Q: The target is 8-amino-7-oxononanoate synthase from Enterobacterales: MALSASLAVIRSAEGNERRQRLAEHISRFRQGLAALPFHSPDSQSAIQPVIVGENGRALALAQALRERGMWVTAIRPPTVPPGTARLRLTLTAAHEARDIQTLLEVLHDAGK

The starting minibinder is: SFHFHYSSEEMAERVLAFVNAKYNLSEEKKADLLIAMVLALTNFQKGKVSEAEARQDVAVIAEAFGVNPEEILEVVFQ

Structure prediction before any mutation:
Amino acid sequence: MALSASLAVIRSAEGNERRQRLAEHISRFRQGLAALPFHSPDSQSAIQPVIVGENGRALALAQALRERGMWVTAIRPPTVPPGTARLRLTLTAAHEARDIQTLLEVLHDAGK
Amino acid sequence: SFHFHYSSEEMAERVLAFVNAKYNLSEEKKADLLIAMVLALTNFQKGKVSEAEARQDVAVIAEAFGVNPEEILEVVFQ
């Protein structure tokens, strides 16, 4: 049955490898982010928040990251309080370590 | 805080059934989608994020995989 077979794949060695890869990407991102001047609430999920503050800055960063193949959304007032515009970044097991490094480099350059 | 009504396995089944019915994603993309969804919903179950944050996380994950966020929110949150 297709649903049970798909669940079996997710529980297989490949599924374990993908979960491990995602966990490694999250850890690498969190480590690199700690050295940057952005507040980021703790997250152990694929979705990583980065507080940017200003609306225009958040939009520009989101666009720059999307142009580099990252899945990112800018969240702005009124959804969040004024002055707390942020990025929500989606990490996946399909990302490579290089992708995480690029993400951190873009954020580093923006934090100057 | 609200209690989430589904186990992680039940949620994986609901998301997978919806995706299989409406989309033609590769098995690899389905696995990555489910892994991300389950991780986000587990954090919600543990009280690490609000329901509003969990809904936003689910929507953002769906968009990353080309899945309609409004439809998958209905699957996940009723």
């Amino acid at each position: 049955m297709a649903l049970s077979a798909s669940l079996a794949v997710i529980r297989s060695a490949e599924g374990n490898e993908r979960r491990q890869r995602l966990a490694e990407h999250i850890s690498r991102f969190r480590q690199g982010l700690a050295a940057l001047p952005f507040h980021s609430p703790d997250s152990q999920s694929a979705i990583q928040p980065v507080i940017v503050g200003e609306n225009g800055r958040a939009l520009a960063l989101a666009q720059a990251l999307r142009e580099r193949g990252m899945w990112v959304t800018a969240i702005r007032p009124p959804t969040v309080p004024p002055g707390t515009a942020r990025l929500r970044l989606t990490l996946t097991a399909a990302h490579e370590a290089r992708d995480i490094q690029t993400l951190l480099e873009v954020l580093h350059d923006a934090g100057k | 805080s609200f209690h989430f009504h589904y186990s992680s396995e039940e949620m994986a089944e609901r998301v997978l059934a919806f995706v299989n019915a409406k989309y033609n994603l590769s098995e690899e993309k389905k696995a990555d989608l489910l892994i991300a969804m389950v991780l986000a919903l587990t954090n919600f179950q543990k009280g690490k994020v609000s329901e509003a944050e969990a809904r936003q996380d689910v929507a953002v994950i769906a968009e990353a995989f080309g899945v309609n966020p409004e439809e998958i929110l209905e699957v996940v949150f009723q």

A: All structures and binding outcomes here are computed, not measured.

Q: The first trial is Ala12Trp+Glu28Asp. Binder Ala12 grazes target Leu7, while Glu28 packs and forms a salt bridge with target Arg18, near the like-charged target Glu14. What happens?

A: Predicted affinity is about unchanged, so the baseline stays. Trp12 rests against target Leu7 and Ile10, and Asp28 keeps the bridge. Lost polar links to target Arg88 may offset the added packing.

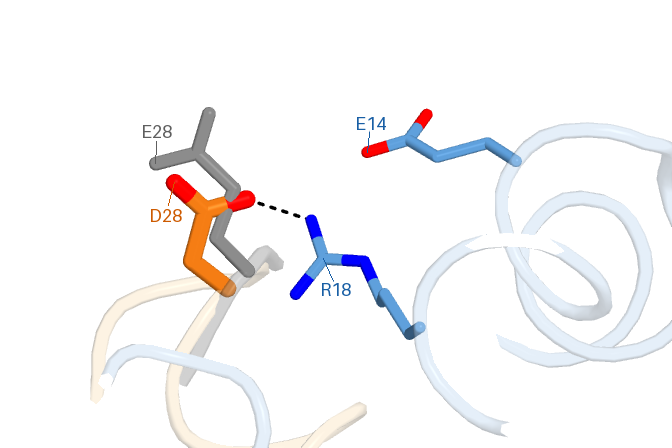
Glu28Asp beside target Glu14 and Arg18, with the old side chain gray, the new one orange and target residues blue. Each close-up shows one of several predicted models, with close polar atoms joined by dashes; some don't hold up in repeat predictions, and the text doesn't count them.

Q: What about Glu9Arg+Leu34Trp+Asp57Lys? Glu9 brushes target Arg11, Leu34 packs against target Ile10, and Asp57 meets target Ile47 and pairs with target Arg88.

A: Predicted affinity falls, and no reliable pose emerges. Turning two acids into bases near target arginines probably causes repulsion, though the bulky tryptophan could also contribute.

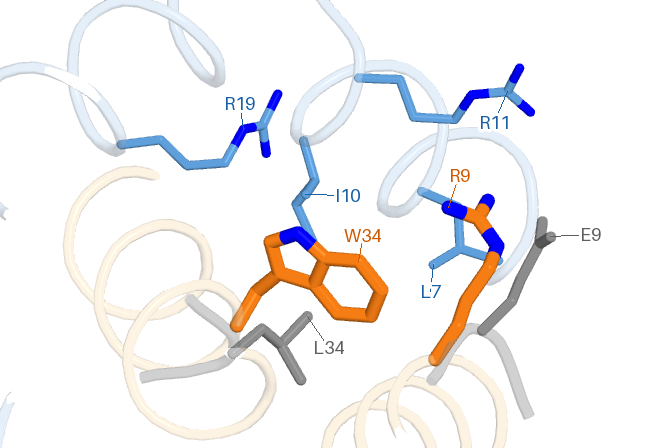
Glu9Arg and Leu34Trp overlaid on the earlier pose, with target Leu7, Ile10, Arg11 and Arg19.

Q: In Lys29Glu+Ala31Glu+Ala40Ile, Lys29 has no steady partner, Ala31 just reaches target Ile10 and Arg18, and Ala40 grazes target Ser45. How does it fare?

A: It is inferior by the score, with no dependable placement. A charge at binder position 31 may sit poorly beside the target's nonpolar Ile10.

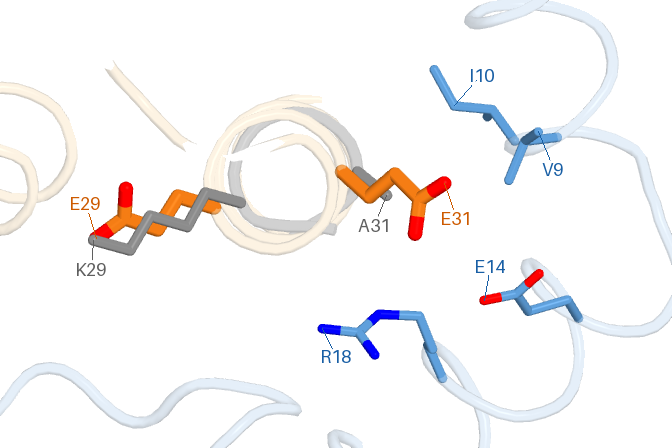
Ala31Glu and Lys29Glu with target Val9, Ile10, Glu14 and Arg18.

Q: And Glu53Asp+Gln56Ser+Glu63Phe? Gln56 hydrogen-bonds to target Arg88, which Glu53 lightly touches, and Glu63 brushes target Thr73.

A: Predicted affinity falls. The pose is uncertain, but the shorter side chains at 53 and 56 may no longer reach that arginine.

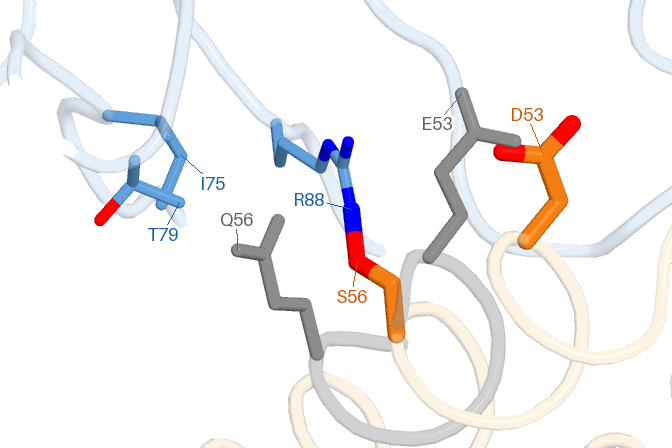
Gln56Ser and Glu53Asp with target Ile75, Thr79 and Arg88.

Q: Next is Glu28Gln+Ala64His. Glu28 pairs with target Arg18, while Ala64 lies against target Trp71 and Thr90, with a backbone hydrogen bond to the tryptophan. What results?

A: The variant is inferior by the score and cannot be placed confidently. Losing the charge pair or crowding the alanine's site could be responsible.

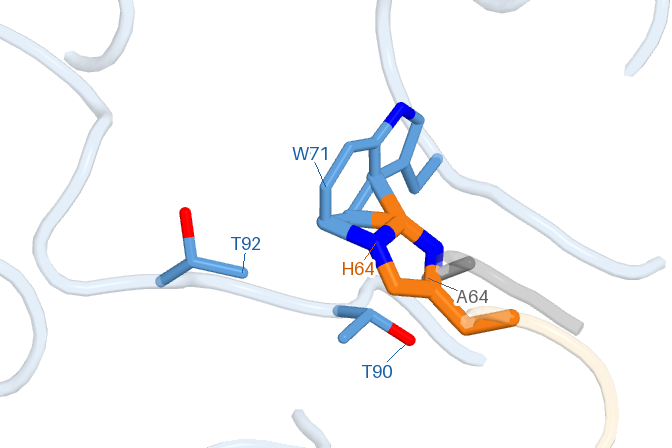
Ala64His with target Trp71, Thr90 and Thr92.

Q: How about Leu16Ile+Asp32Asn+Ala40Val? Leu16 contacts target Leu3, Ser6 and Leu7, Asp32 bridges to target Arg18, and Ala40 skims target Ser45.

A: Predicted affinity falls, again without a trustworthy pose. Asparagine cannot keep the salt bridge, and the two beta-branched replacements may suit their helices less well.

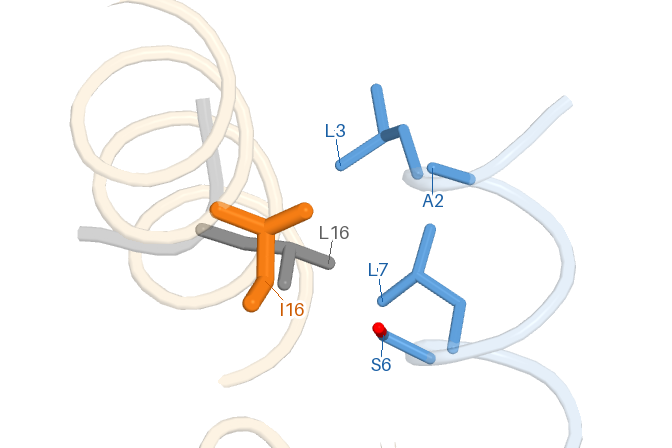
Leu16Ile with target Ala2, Leu3, Ser6 and Leu7.

Q: In Leu39Val+Lys48Ala, Leu39 rests on target Ser45, and the loop residue Lys48 has no steady contact. What changes?

A: The score is about level, and neither mutation is kept. The binder shifts, putting Val39 against target Arg19 and Leu22. New bridges from Glu9 and Glu13 to target Arg19 and Arg11, respectively, may balance packing lost elsewhere.

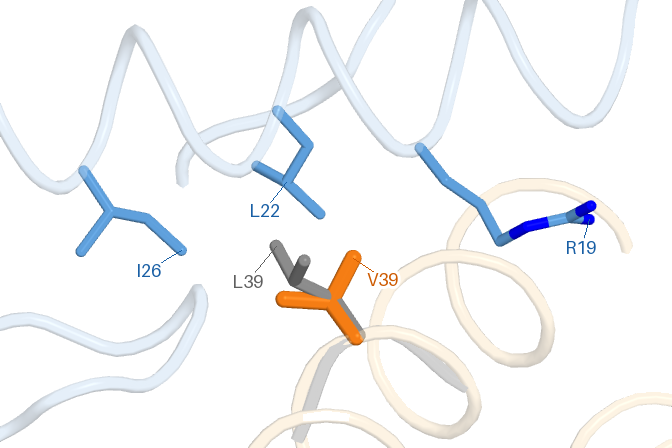
Leu39Val with target Arg19, Leu22 and Ile26, the old binder overlaid on the new pose.

Q: What of Lys29Glu+Ala31Leu+Thr42Glu, all in the binder's second helix? Lys29 and Thr42 lack steady partners, and Ala31 grazes target Ile10 and Arg18.

A: Predicted affinity rises sharply, and this becomes the baseline. Leu31 packs against target Val9, Ile10 and Arg18, Glu42 bridges to target Arg19, and Glu13 gains a bridge to target Arg11. Glu29 finds no partner. Filling a nonpolar patch and pairing charges probably both help, though no mutation is tested alone.

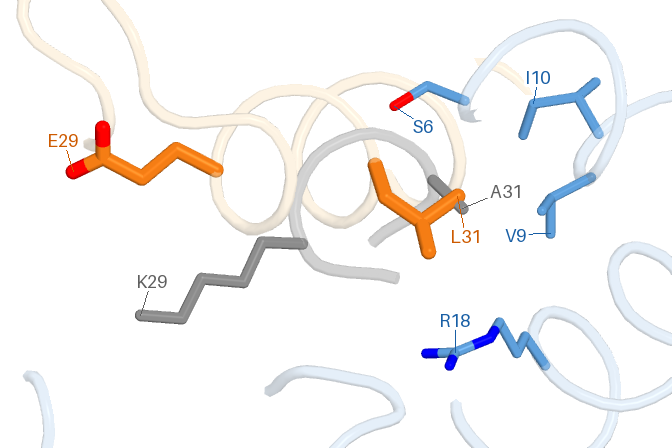
Ala31Leu and Lys29Glu with target Ser6, Val9, Ile10 and Arg18.

Q: Glu27Gln+Ala36Met changes two marginal contacts, Glu27 with target Ser6 and Ala36 with target Leu22 and Ala46. How does it compare?

A: By the score it is far inferior. Met36 reaches target Ala46 and Thr92, but the binder moves and Glu13 loses its bridge to target Arg11. The longer side chain may push the helix out of place.

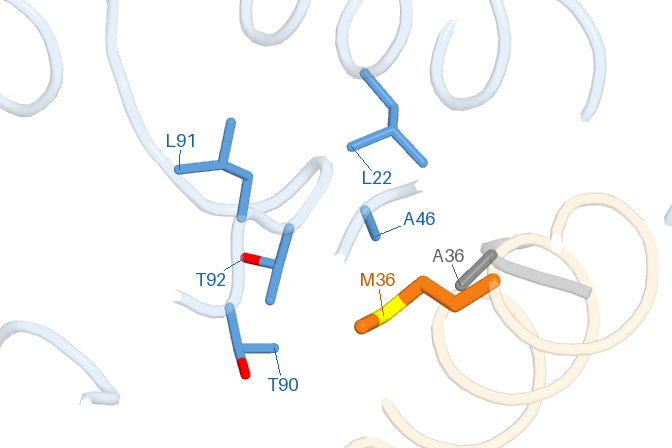
Ala36Met with target Leu22, Ala46, Thr90 and Thr92.

Q: And Glu13Asp+Leu34Val+Val76Ile? Glu13 touches target Leu7 and pairs with target Arg11, Leu34 meets target Ser6 and Ile10, and Val76 has no steady contact.

A: Predicted affinity falls steeply, leaving no reliable pose. Positions 13 and 34 keep their chemistry but get shorter, which suggests that reach matters.

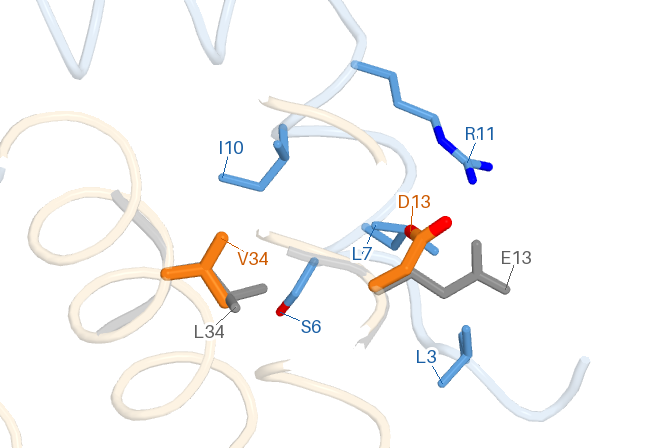
Glu13Asp and Leu34Val overlaid on the earlier pose, with target Ser6, Leu7, Ile10 and Arg11.

Q: In Val19Ile+Leu39Ile, binder Val19 has no steady partner, while Leu39 now lies against target Leu22 and Ala23. What is the outcome?

A: It is far inferior by the score. Ile39 keeps only target Leu22, and Lys48 loses a backbone hydrogen bond to target Gln44. These small changes do not fully explain so large a drop.

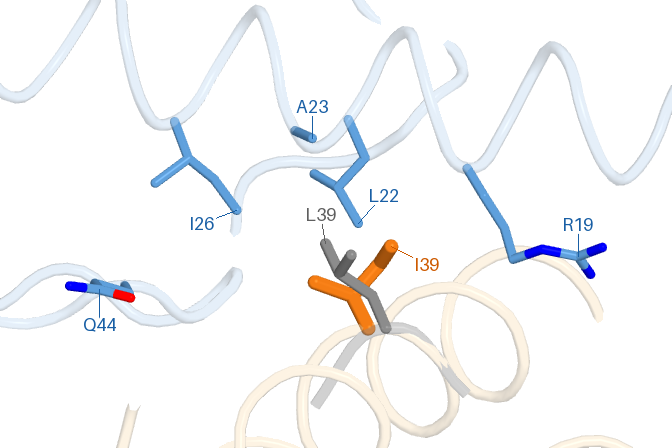
Leu39Ile with target Arg19, Leu22, Ala23 and Gln44.

Q: What about Lys30Asn+Asn43Leu+Ala64Met? Lys30 brushes target Ser6, Asn43 hydrogen-bonds to the backbone of target Gln44, and Ala64 lightly touches target Ile47, Trp71 and Thr90.

A: There is a large fall in predicted affinity. Leu43 trades the hydrogen bond for packing, and Met64 lies against target Trp71, Thr90 and Thr92. Binder Asp32, Ile35 and Val38 each lose a contact, so the changes may unseat the second helix.

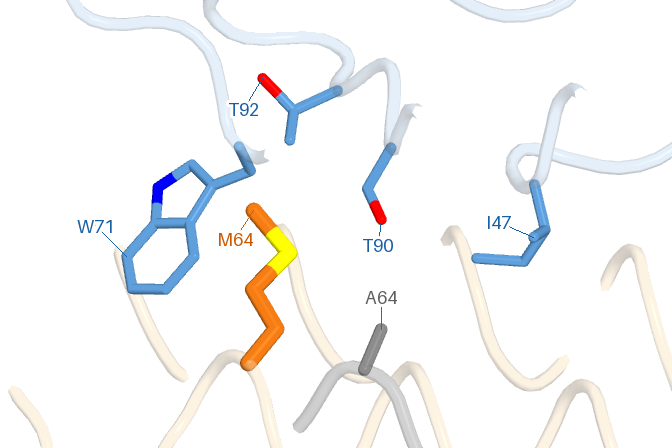
Ala64Met with target Ile47, Trp71, Thr90 and Thr92.

Q: Next is Val49Met+Asp57Glu. Val49 grazes target Gln44, and Asp57 rests on target Ser45. What happens?

A: Predicted affinity falls sharply. Glu57 hydrogen-bonds to that serine, but Met49 has no steady contact, and Asn43 and Lys48 both lose their bonds to target Gln44. A disturbed binder loop is a plausible cause.

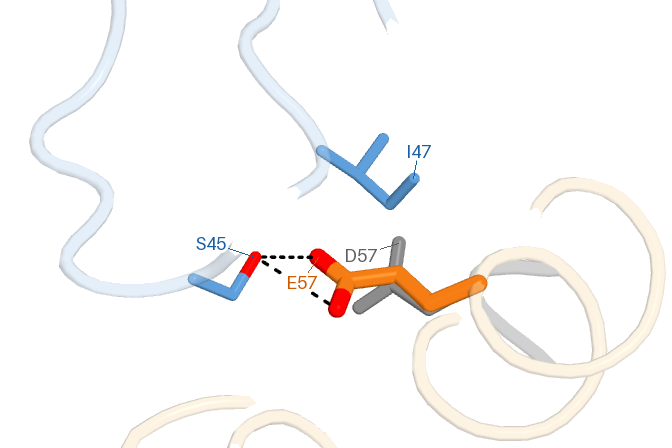
Asp57Glu with target Ser45 and Ile47, the old binder overlaid on the new pose.

Q: How does Glu13Arg+Val49Ala fare? Glu13 meets target Leu7 and bridges to target Arg11, and Val49 skims target Gln44.

A: It proves far inferior by the score. Arg13 only brushes the leucine, and Ala49 has no steady partner. Swapping a charge pair for like charges probably hurts, even though binder Glu9 takes over the bridge.

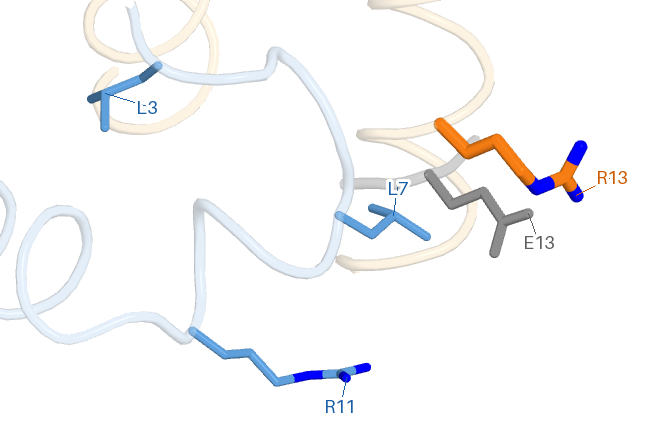
Glu13Arg with target Leu3, Leu7 and Arg11.

Q: And Ile35Asp+Val60Asn? Ile35 packs among target Ile10, Arg18, Arg19 and Leu22, and Val60 against target Ile47 and Arg88.

A: Predicted affinity rises, and both mutations join the baseline. Asp35 and Asp32 each gain a salt bridge to target Arg18, while Asn60 stays on target Ile47. Charge pairing appears to outweigh the lost nonpolar packing, although the two mutations cannot be judged separately.

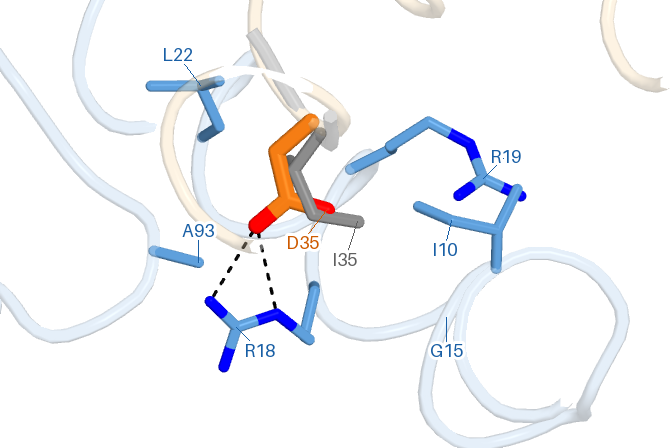
Ile35Asp with target Ile10, Arg18, Arg19 and Leu22.

Q: In Asp35Asn+Glu42Tyr+Ala64Tyr, Asp35 pairs with target Arg18, Glu42 pairs with target Arg19, and Ala64 contacts target Ile47 and Arg88. What follows?

A: Predicted affinity falls a long way. Asn35 hydrogen-bonds to target Arg19, Tyr42 has no steady contact, and Tyr64 rests on target Trp71 and Thr90. The new contacts probably cannot replace two salt bridges.

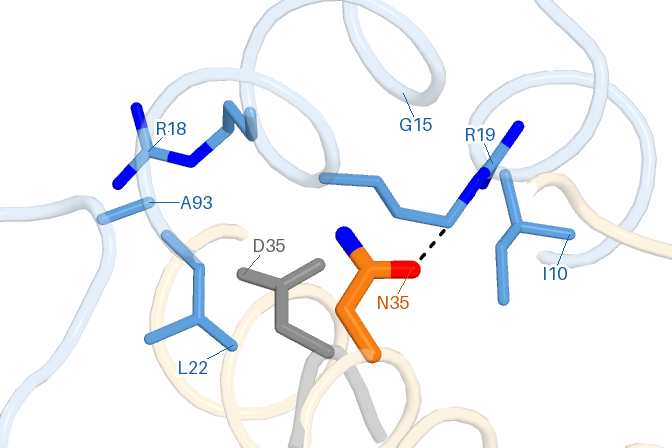
Asp35Asn with target Ile10, Arg18, Arg19 and Leu22.

Q: What of Leu31Phe+Glu42Lys+Phe65Val? Leu31 touches target Val9 and Arg18, Glu42 bridges to target Arg19, and Phe65 lies on target Trp71.

A: This one is inferior by the score. Phe31 and Val65 keep those partners, but Lys42 has none. Charge reversal is a likely cost, perhaps softened by a new bridge from Asp35 to target Arg19.

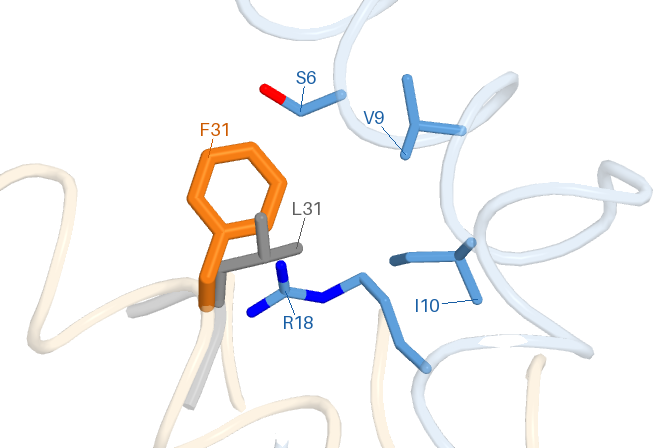
Leu31Phe with target Ser6, Val9, Ile10 and Arg18.

Q: How about Glu9Gln+Asp35Trp? Glu9 packs against target Arg11, and Asp35 pairs with target Arg18.

A: Predicted affinity falls steeply. Gln9 hydrogen-bonds to target Arg11, and Trp35 spreads over target Ile10, Gly15, Arg18, Arg19 and Ala93. Yet the bridges from binder positions 32 and 35 vanish, suggesting that charge counts for more than bulk here.

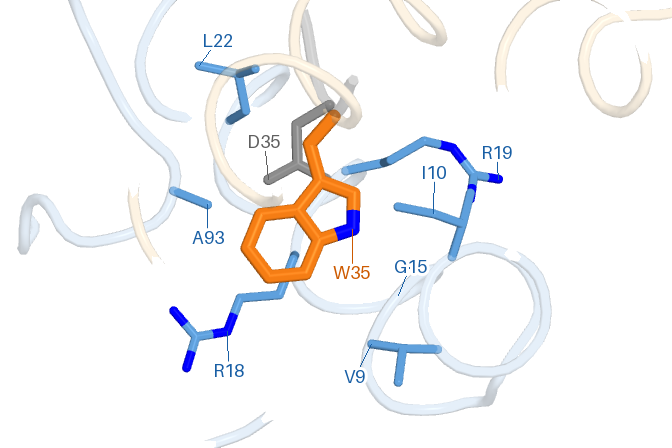
Asp35Trp with target Ile10, Gly15, Arg18, Arg19 and Ala93.

Q: In Leu16Ala+Glu27Lys+Lys48Arg, Leu16 meets target Leu7, Glu27 grazes target Ser6, and Lys48 makes a backbone hydrogen bond with target Gln44. What results?

A: Predicted affinity holds roughly steady, and the baseline stays. Ala16 touches target Leu3, the other two keep their contacts, and Glu63 gains a bridge to target Arg88. These sites may be tolerant, or the effects may cancel.

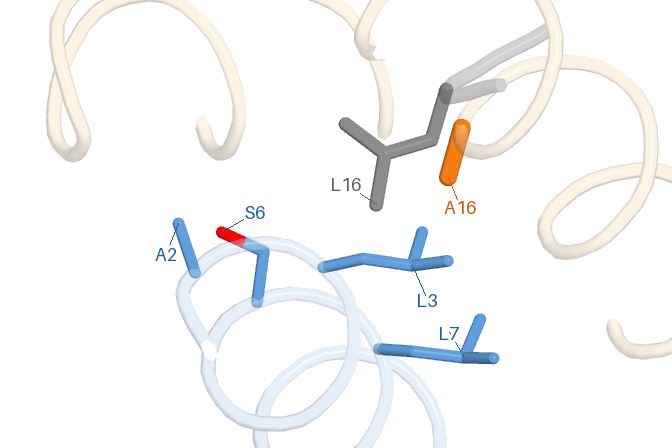
Leu16Ala with target Ala2, Leu3, Ser6 and Leu7.

Q: Which design is best overall?

A: It carries Lys29Glu+Ala31Leu+Ile35Asp+Thr42Glu+Val60Asn, is far superior to the start by the score, and has a confidently predicted interface: SFHFHYSSEEMAERVLAFVNAKYNLSEEEKLDLLDAMVLALENFQKGKVSEAEARQDVANIAEAFGVNPEEILEVVFQ

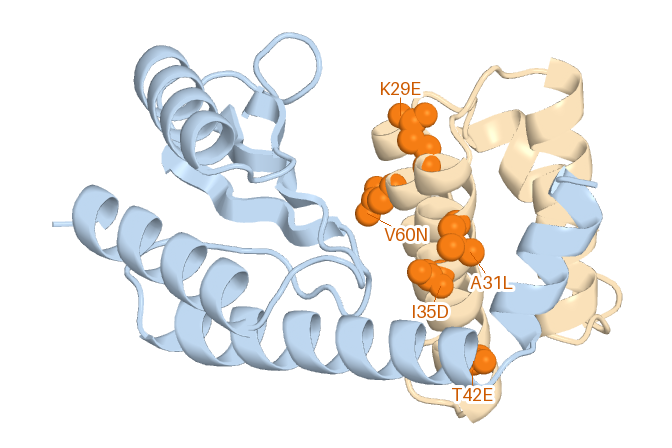
The final complex, with the target pale blue, the binder pale orange and the changed side chains as orange spheres.

Q: What does this target want from a binder?

A: The predictions favor a second helix that offers acids to the target's arginines: Asp32 and Asp35 for target Arg18, and Glu42 for target Arg19. Alongside them, leucines at 31, 34 and 39 cover target Val9, Ile10, Leu22 and Ala23.

Around that core, they favor Glu9 and Glu13 near target Arg11 and Leu7, and hydrogen bonds from binder positions 43 and 48 to target Gln44. In the third helix, Asn60, Ile61 and a small Ala64 meet target Ile47, while Phe65 meets target Trp71.

They disfavor positive charge at binder positions 13, 42 and 57, removing the second helix's arginine-facing acids, shortening 13 or 34, and adding bulk at 36 or 64. Because every trial combines mutations, each of these preferences is an inference.